Nanobody variants against a bacterial RuvABC regulatory subunit

The target comes from the regulatory subunit of the bacterial RuvABC resolvasome, which processes Holliday junctions. Its site is a largely hydrophobic helical surface bordered by strands and loops.

Target sequence: MIGRLQGILLEKQPPEILLNVQGVGYELLLPMTSFYDLPEIGQETTLFTHLVVREDAHLLFGFAQKTDRTLFRELIKTNGVWA

Starting nanobody: QVQLQESGGGLVQAGGSLRLSCTTSGRTSSIFAISWFRQAPGEEREFVGAILRINGNAYYADSVKGRFTISRDNAKNTFYLQMNSLKTEDTAVYYCAASALSDDSSKGLTIYWGQGTQVTVSS

Folding the sequences together gives this model.
């Protein structure tokens, strides 16, 4: 389980970012409420994360605040395909 | 699929008020957040503010704090942008957008956009 990442922001292409964590590039999906709060490219940022593992995909969601992640987990739970 | 339709745009004098609506349909339970953006001619889209669907917490760009309020009516699947103390600089096409779980669970989040509504603030 990946719960938090701290790294250098390399790319922003909504809803996706690329975060460099010590040479490993993580692709994250952010809602716009977290996306607009990102620093400039090349700056360090910390994101709270939620990993979804499927047979055909690994999806890593990122949030500026823990409370937003809590609500996202509620959204997933109430949208059955994602549970 | 989520569909969005903005309404309520128009012409207003500086210092006036206007309320925009964003009506959502389709898989509205998949919506995490509704955001408002605006775009003036020759400029990039600018974030205005956003609201989380589940708890109603709202966030605003500095340029509109204290003047604009975002609210929701979950029973009507409608989100509002109340714009007060309007300035000529607020003239733009206003868009609502939804950050929602994709219908294709291999893709994660999708951004759905409305068509936009024109707001013109005259001096």
């Amino acid at each position: 389980m990946i719960g938090r990442l701290q790294g250098i922001l390399l790319e922003k292409q909504p809803p996706e970012i690329l975060l460099n964590v010590q040479g490993v590039g993580y692709e994250l999906l952010l809602p716009m409420t977290s996306f607009y709060d990102l620093p400039e490219i090349g700056q360090e940022t910390t994101l709270f994360t939620h990993l979804v593992v499927r047979e055909d995909a690994h999806l890593l969601f990122g949030f500026a605040q823990k409370t937003d992640r809590t609500l996202f987990r509620e959204l997933i739970k109430t949208n059955g395909v994602w549970a | 699929q989520v569909q969005l339709q903005e309404s309520g745009g128009g012409l207003v004098q500086a210092g006036g008020s206007l309320r925009l609506s964003c009506t959502t349909s389709g898989r509205t339970s998949s919506i995490f957040a509704i955001s408002w953006f605006r775009q003036a001619p020759g400029e990039e889209r600018e974030f205005v503010g956003a609201i989380l669907r589940i708890n109603g917490n709202a966030y605003y760009a500095d340029s509109v704090k204290g003047r604009f309020t975002i609210s929701r009516d979950n029973a009507k699947n409608t989100f509002y942008l109340q714009m007060n103390s309007l300035k000529t600089e607020d003239t733009a096409v206003y868009y609502c957008a939804a950050s929602a779980l994709s219908d294709d669970s291999s893709k994660g989040l999708t951004i759905y956009w409305g068509q936009g509504t024109q707001v013109t603030v005259s001096s």

Numbering is sequential along each chain, not by an antibody scheme. The target's helices supply Met32, Thr33, Tyr36, Asp68, Leu71, Phe72 and Leu75, a strand supplies Arg54, and a loop supplies Asn79, Val81 and Trp82. All structures and binding changes here are computed predictions, unconfirmed by measurement. Each variant is compared with the current lead, initially the starting nanobody.

For the R27S and S105D variant, predicted binding is far worse. Originally, Arg27 in CDR1 grazes target Asn79, and Ser105 in CDR3 rests against target Arg54 and Trp82. The variant cannot be placed reliably, so contacts offer no explanation.

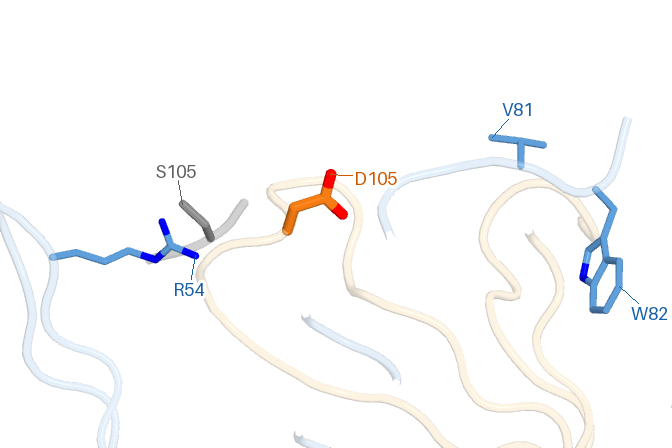
S105D is shown with target Arg54, Val81 and Trp82, with the old side chain gray, the new one orange and the target blue. In every panel, a dashed line is a polar contact in that particular model; some don't hold up in repeat predictions, and the text doesn't count them.

Given I54L and T110E, the variant is expected to far surpass the current lead. In CDR2, Ile54 meets target Leu75, whereas Leu54 also reaches Leu71, as does the neighboring binder Leu52. CDR3 position 110 has no lasting contact either way, and binder Ser102 and Ser105 lose their hold on target Trp82. Fuller coverage of the helix plausibly explains the gain, though neither substitution is isolated. Both carry forward.

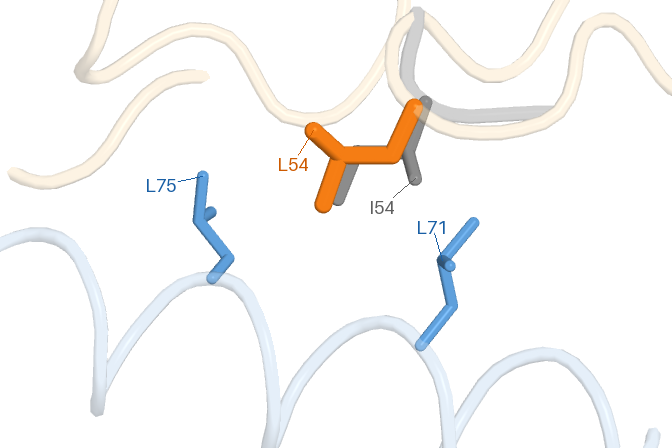
I54L is shown with target Leu71 and Leu75.

Should S105R and G108A be made in CDR3, recognition is predicted to deteriorate sharply. Ala108 turns glancing contacts with target Leu59, Phe61 and Trp82 into packing. Arg105 gains a backbone hydrogen bond with target Arg54 but brings two positive charges together, which may outweigh those additions.

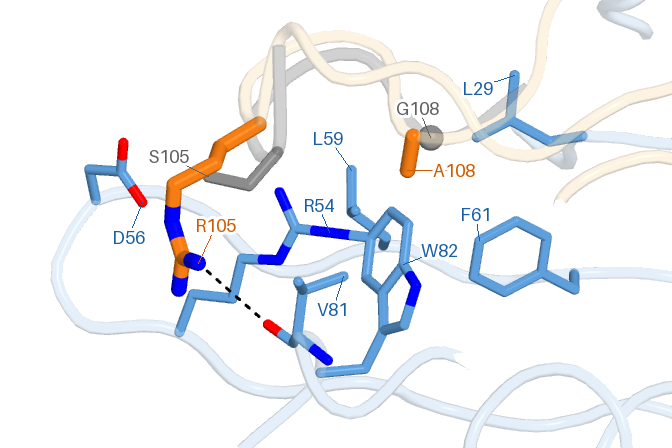
S105R and G108A are shown with target Arg54, Leu59, Phe61 and Trp82.

For the S30N and I31L variant, modelled binding is much weaker. Before and after, both CDR1 positions only skim target Leu75, and position 30 also brushes Asn79. Binder Ser105 even regains target Trp82, so the contacts do not explain the loss.

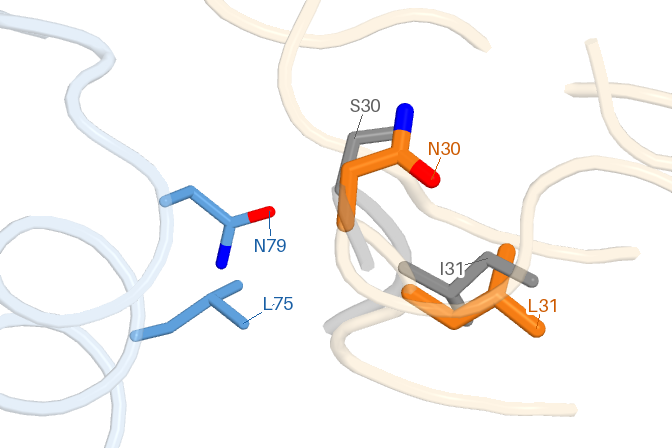
S30N and I31L are shown with target Leu75 and Asn79.

Given S30I, S105W and K107I, expected binding falls far short of the current lead. In the lead, Ser105 contacts target Arg54, Ser30 sits at the interface's edge, and Lys107 in CDR3 grazes target Leu29 and Leu59. No dependable complex emerges with the three hydrophobic replacements, leaving the cause open.

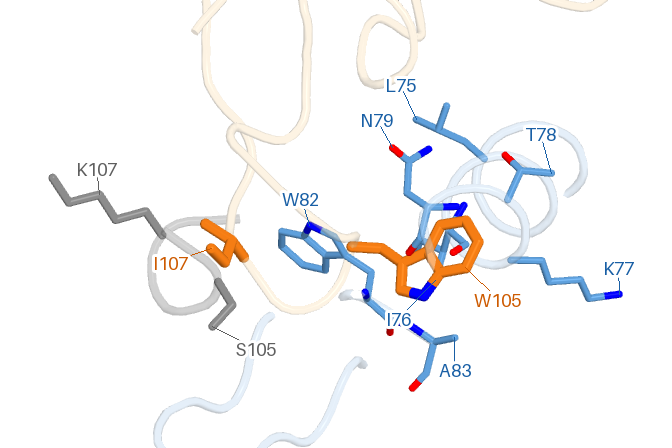
S105W and K107I are laid onto the earlier design's pose, with target Leu75, Asn79 and Trp82.

Should F32Y be made in CDR1, predicted recognition deteriorates. Binder Phe32 nestles among target Pro31, Phe63, Asp68, Leu71, Phe72 and Leu75. Tyrosine keeps most of that packing and hydrogen bonds to the Asp68 backbone. Other contacts shift in both directions, and binder Ser99 loses target Pro31 and its bond to the Met32 backbone. Accommodating the hydroxyl may therefore come at CDR3's expense.

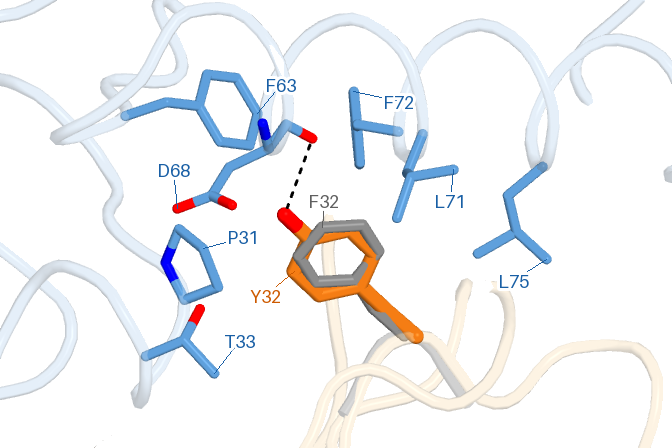
F32Y is shown with target Pro31, Phe63, Asp68 and Phe72.

For the Y59F, S102E and L109F variant, computed binding is far worse. Tyr59 in CDR2 lies against target Thr33 and Tyr36 and hydrogen bonds to Asp68, while phenylalanine, lacking the hydroxyl, hardly engages. In CDR3, Glu102 gains a backbone bond with target Trp82, and Phe109 trades target Leu29 for Phe72. The lost tyrosine interactions are a reasonable suspect, but the three effects cannot be separated.

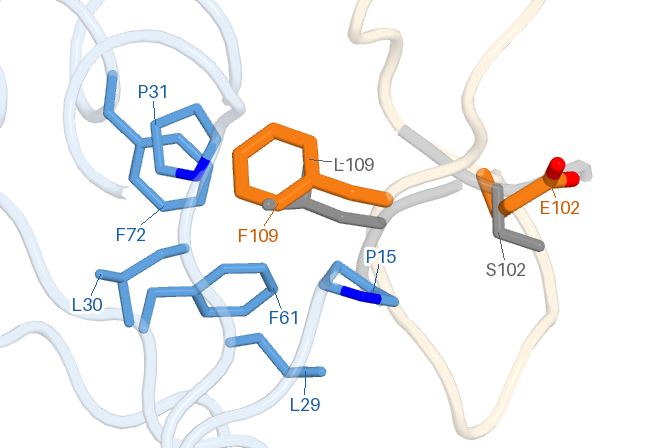
L109F and S102E are shown with target Leu29, Pro31, Phe61 and Phe72.

Given A33S, L101I and S102R, the variant is expected to trail the current lead badly. Leu101 in CDR3 spans target Phe72, Leu75, Asn79 and Trp82, while isoleucine keeps only the first two. Ser33 in CDR1 makes only faint contacts, and Arg102 loses serine's light touch on target Trp82. Branching nearer the backbone may suit position 101 poorly, although the other substitutions could contribute.

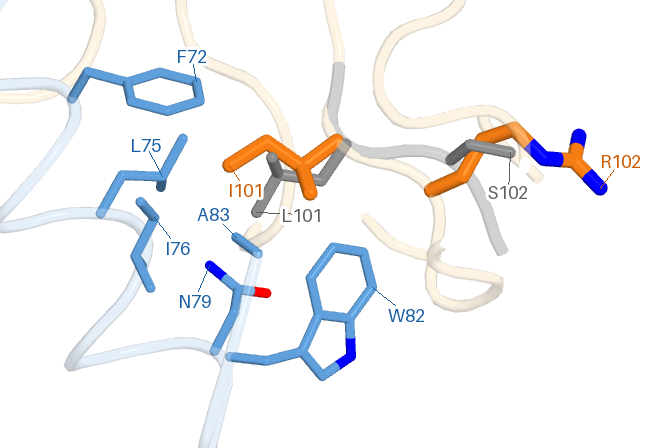
L101I and S102R are shown with target Phe72, Leu75, Asn79 and Trp82.

Should S99D, D103A and S105I be made in CDR3, recognition is predicted to improve. Asp99 keeps serine's bond to the target Met32 backbone and adds packing against that residue. Ala103 brushes target Val81, where aspartate had no stable partner. Ile105 extends from target Arg54 to Val81 and Trp82, suggesting that an aliphatic side chain suits this partly nonpolar patch. No single substitution can be credited, and all three carry forward.

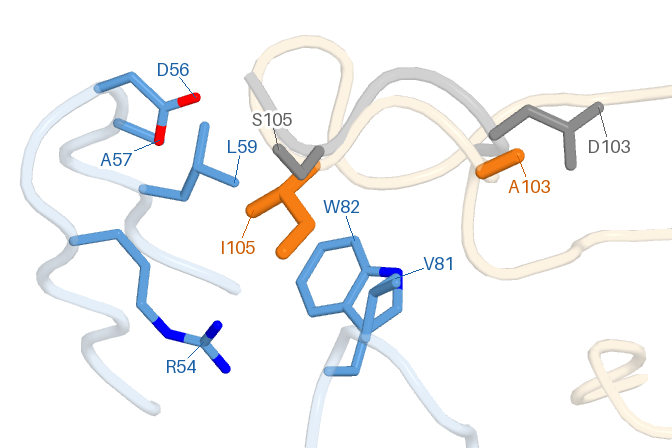
S105I and D103A are shown with target Arg54, Val81 and Trp82.

For the I31L, D99E and S106F variant, modelled binding is worse. Leu31 remains peripheral, Glu99 preserves aspartate's contacts, and Phe106 in CDR3 settles against target Arg54 and Ala57. However, binder Phe32 loses target Phe63 and Asp68, and binder Leu54 loses Leu75. The added bulk may shift the nanobody on the helical surface.

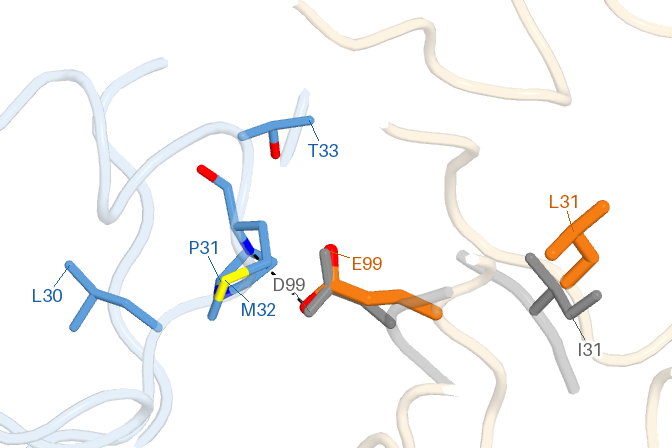
D99E and I31L are shown with target Pro31, Met32 and Thr33.

Given L101N, expected binding falls far below the current lead. Binder Leu101 contacts target Phe72, Leu75, Ile76, Asn79 and Trp82, and asparagine retains only Trp82. Since the two side chains are similar in size, this lone substitution suggests that the pocket needs a nonpolar occupant.

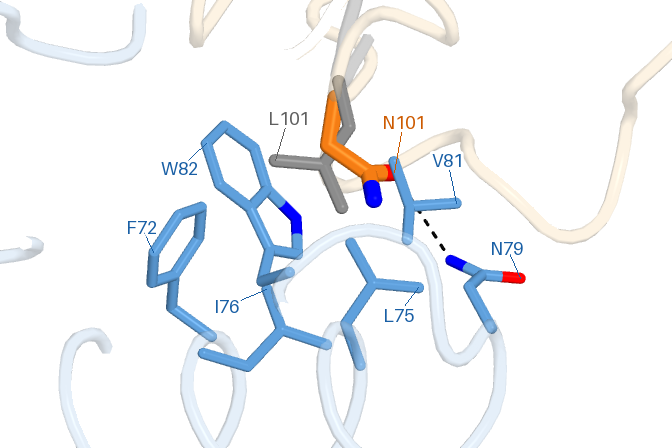
L101N is shown with target Phe72, Leu75, Ile76 and Trp82.

Should L54I and I105D be made, predicted recognition declines. Binder Ile54 still reaches target Leu71 and Leu75, but Asp105 gives up target Val81 and Trp82 and scarcely meets Arg54. An opposite charge near that arginine apparently does not replace the packing, though the CDR2 reversal may also matter.

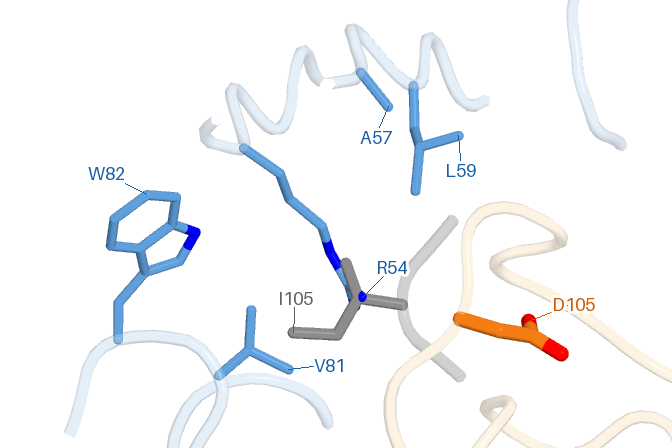
I105D is shown with target Arg54, Val81 and Trp82.

For the A33D variant, computed binding is better. Ala33 in CDR1 only grazes target Thr33. Aspartate sits against it, hydrogen bonding to its side chain and to the backbones of target Met32 and Thr33. These residues begin a helix, where exposed backbone NH groups suit a carboxylate, which probably explains the gain. Binder Ser35 and Phe47 also pick up target Met32. The substitution carries forward.

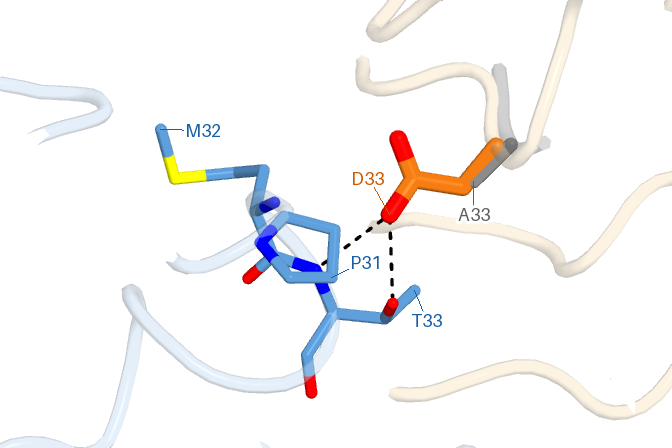
A33D is shown with target Pro31, Met32 and Thr33.

Given L101V, the variant is expected to fall far short of the current lead. Valine keeps most of leucine's partners but misses target Ile76, and amid other shifts binder Tyr59 loses target Tyr36. Hydrophobicity alone seems insufficient without leucine's reach and shape.

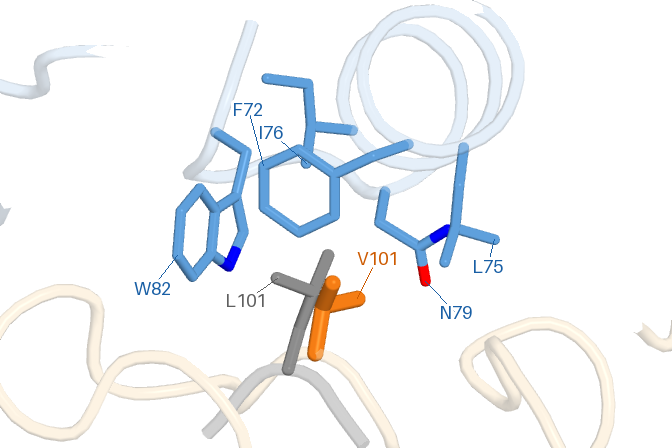
L101V is shown with target Phe72, Leu75, Ile76 and Trp82.

Should F32Y be made in this newer lead, predicted recognition stays about the same, and the lead keeps phenylalanine. Tyrosine again bonds to the target Asp68 backbone, but binder position 99, now aspartate, holds its bond to target Met32. That may be why the hydroxyl is tolerated this time.

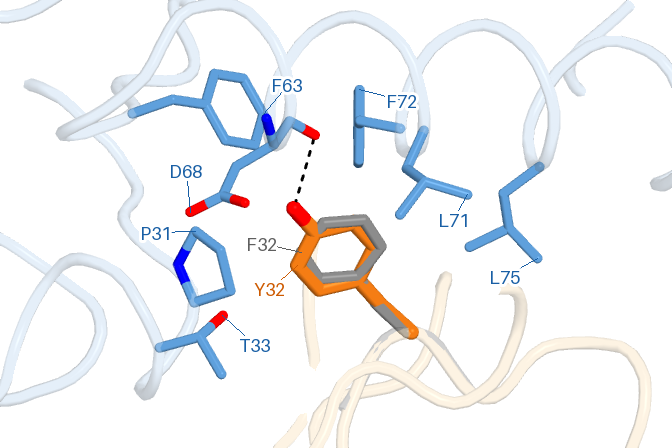
F32Y is shown with target Asp68, Leu71, Phe72 and Leu75.

For the D33S, R53W and I105K variant, modelled binding is far worse. Ser33 forfeits aspartate's hydrogen bonds, and Trp53 in CDR2 loses arginine's marginal contact with target Leu75. Lys105 keeps isoleucine's partners and bonds to the target Val81 backbone, but puts positive charge beside target Arg54. Lost bonds and repulsion may both contribute.

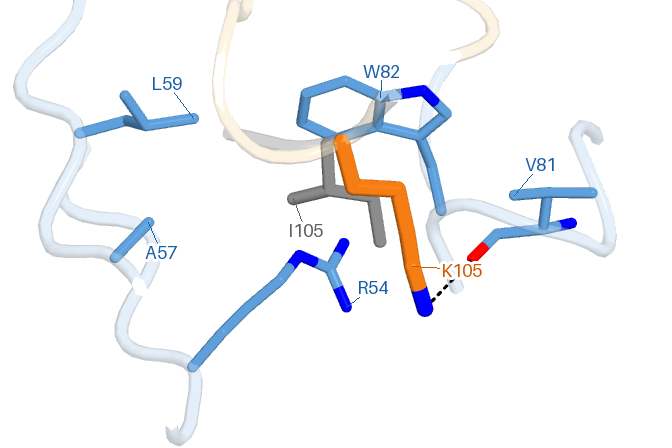
I105K is shown with target Arg54, Val81 and Trp82.

The best design overall carries A33D, I54L, S99D, D103A, S105I and T110E. It is predicted to bind far better than the start, with a confidently modelled interface.

Final nanobody: QVQLQESGGGLVQAGGSLRLSCTTSGRTSSIFDISWFRQAPGEEREFVGAILRLNGNAYYADSVKGRFTISRDNAKNTFYLQMNSLKTEDTAVYYCAADALSADISKGLEIYWGQGTQVTVSS

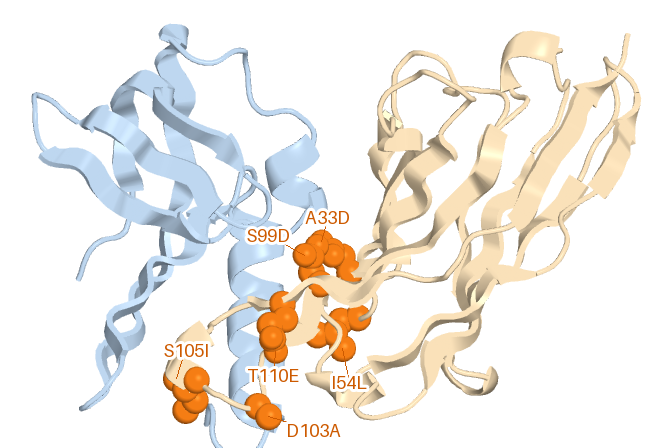
The final complex is shown with the target pale blue, the binder pale orange and the substituted side chains as orange spheres.

The predictions favor a hydrophobic core of binder Phe32, Leu54 and Leu101 over target Leu71, Phe72 and Leu75. Leucine at 101 has the firmest support, since both a polar and a shorter replacement fare far worse on their own. Around that core they favor well-placed hydrogen bonds: binder Asp33 and Asp99 at the helix starting with target Met32, and binder Tyr59 at target Asp68. Framework Phe37 and Phe47 cover target Met32, and binder Leu109 covers Pro31 and Phe61.

At binder position 105, isoleucine appears to suit the target's Arg54, Val81 and Trp82 patch. Charged residues and tryptophan occur there only in losing variants, though always alongside other substitutions. The predictions thus argue against positive charge near target Arg54, against stripping the polar groups from binder positions 33 and 59, and against adding bulk at the rim if it loosens the core.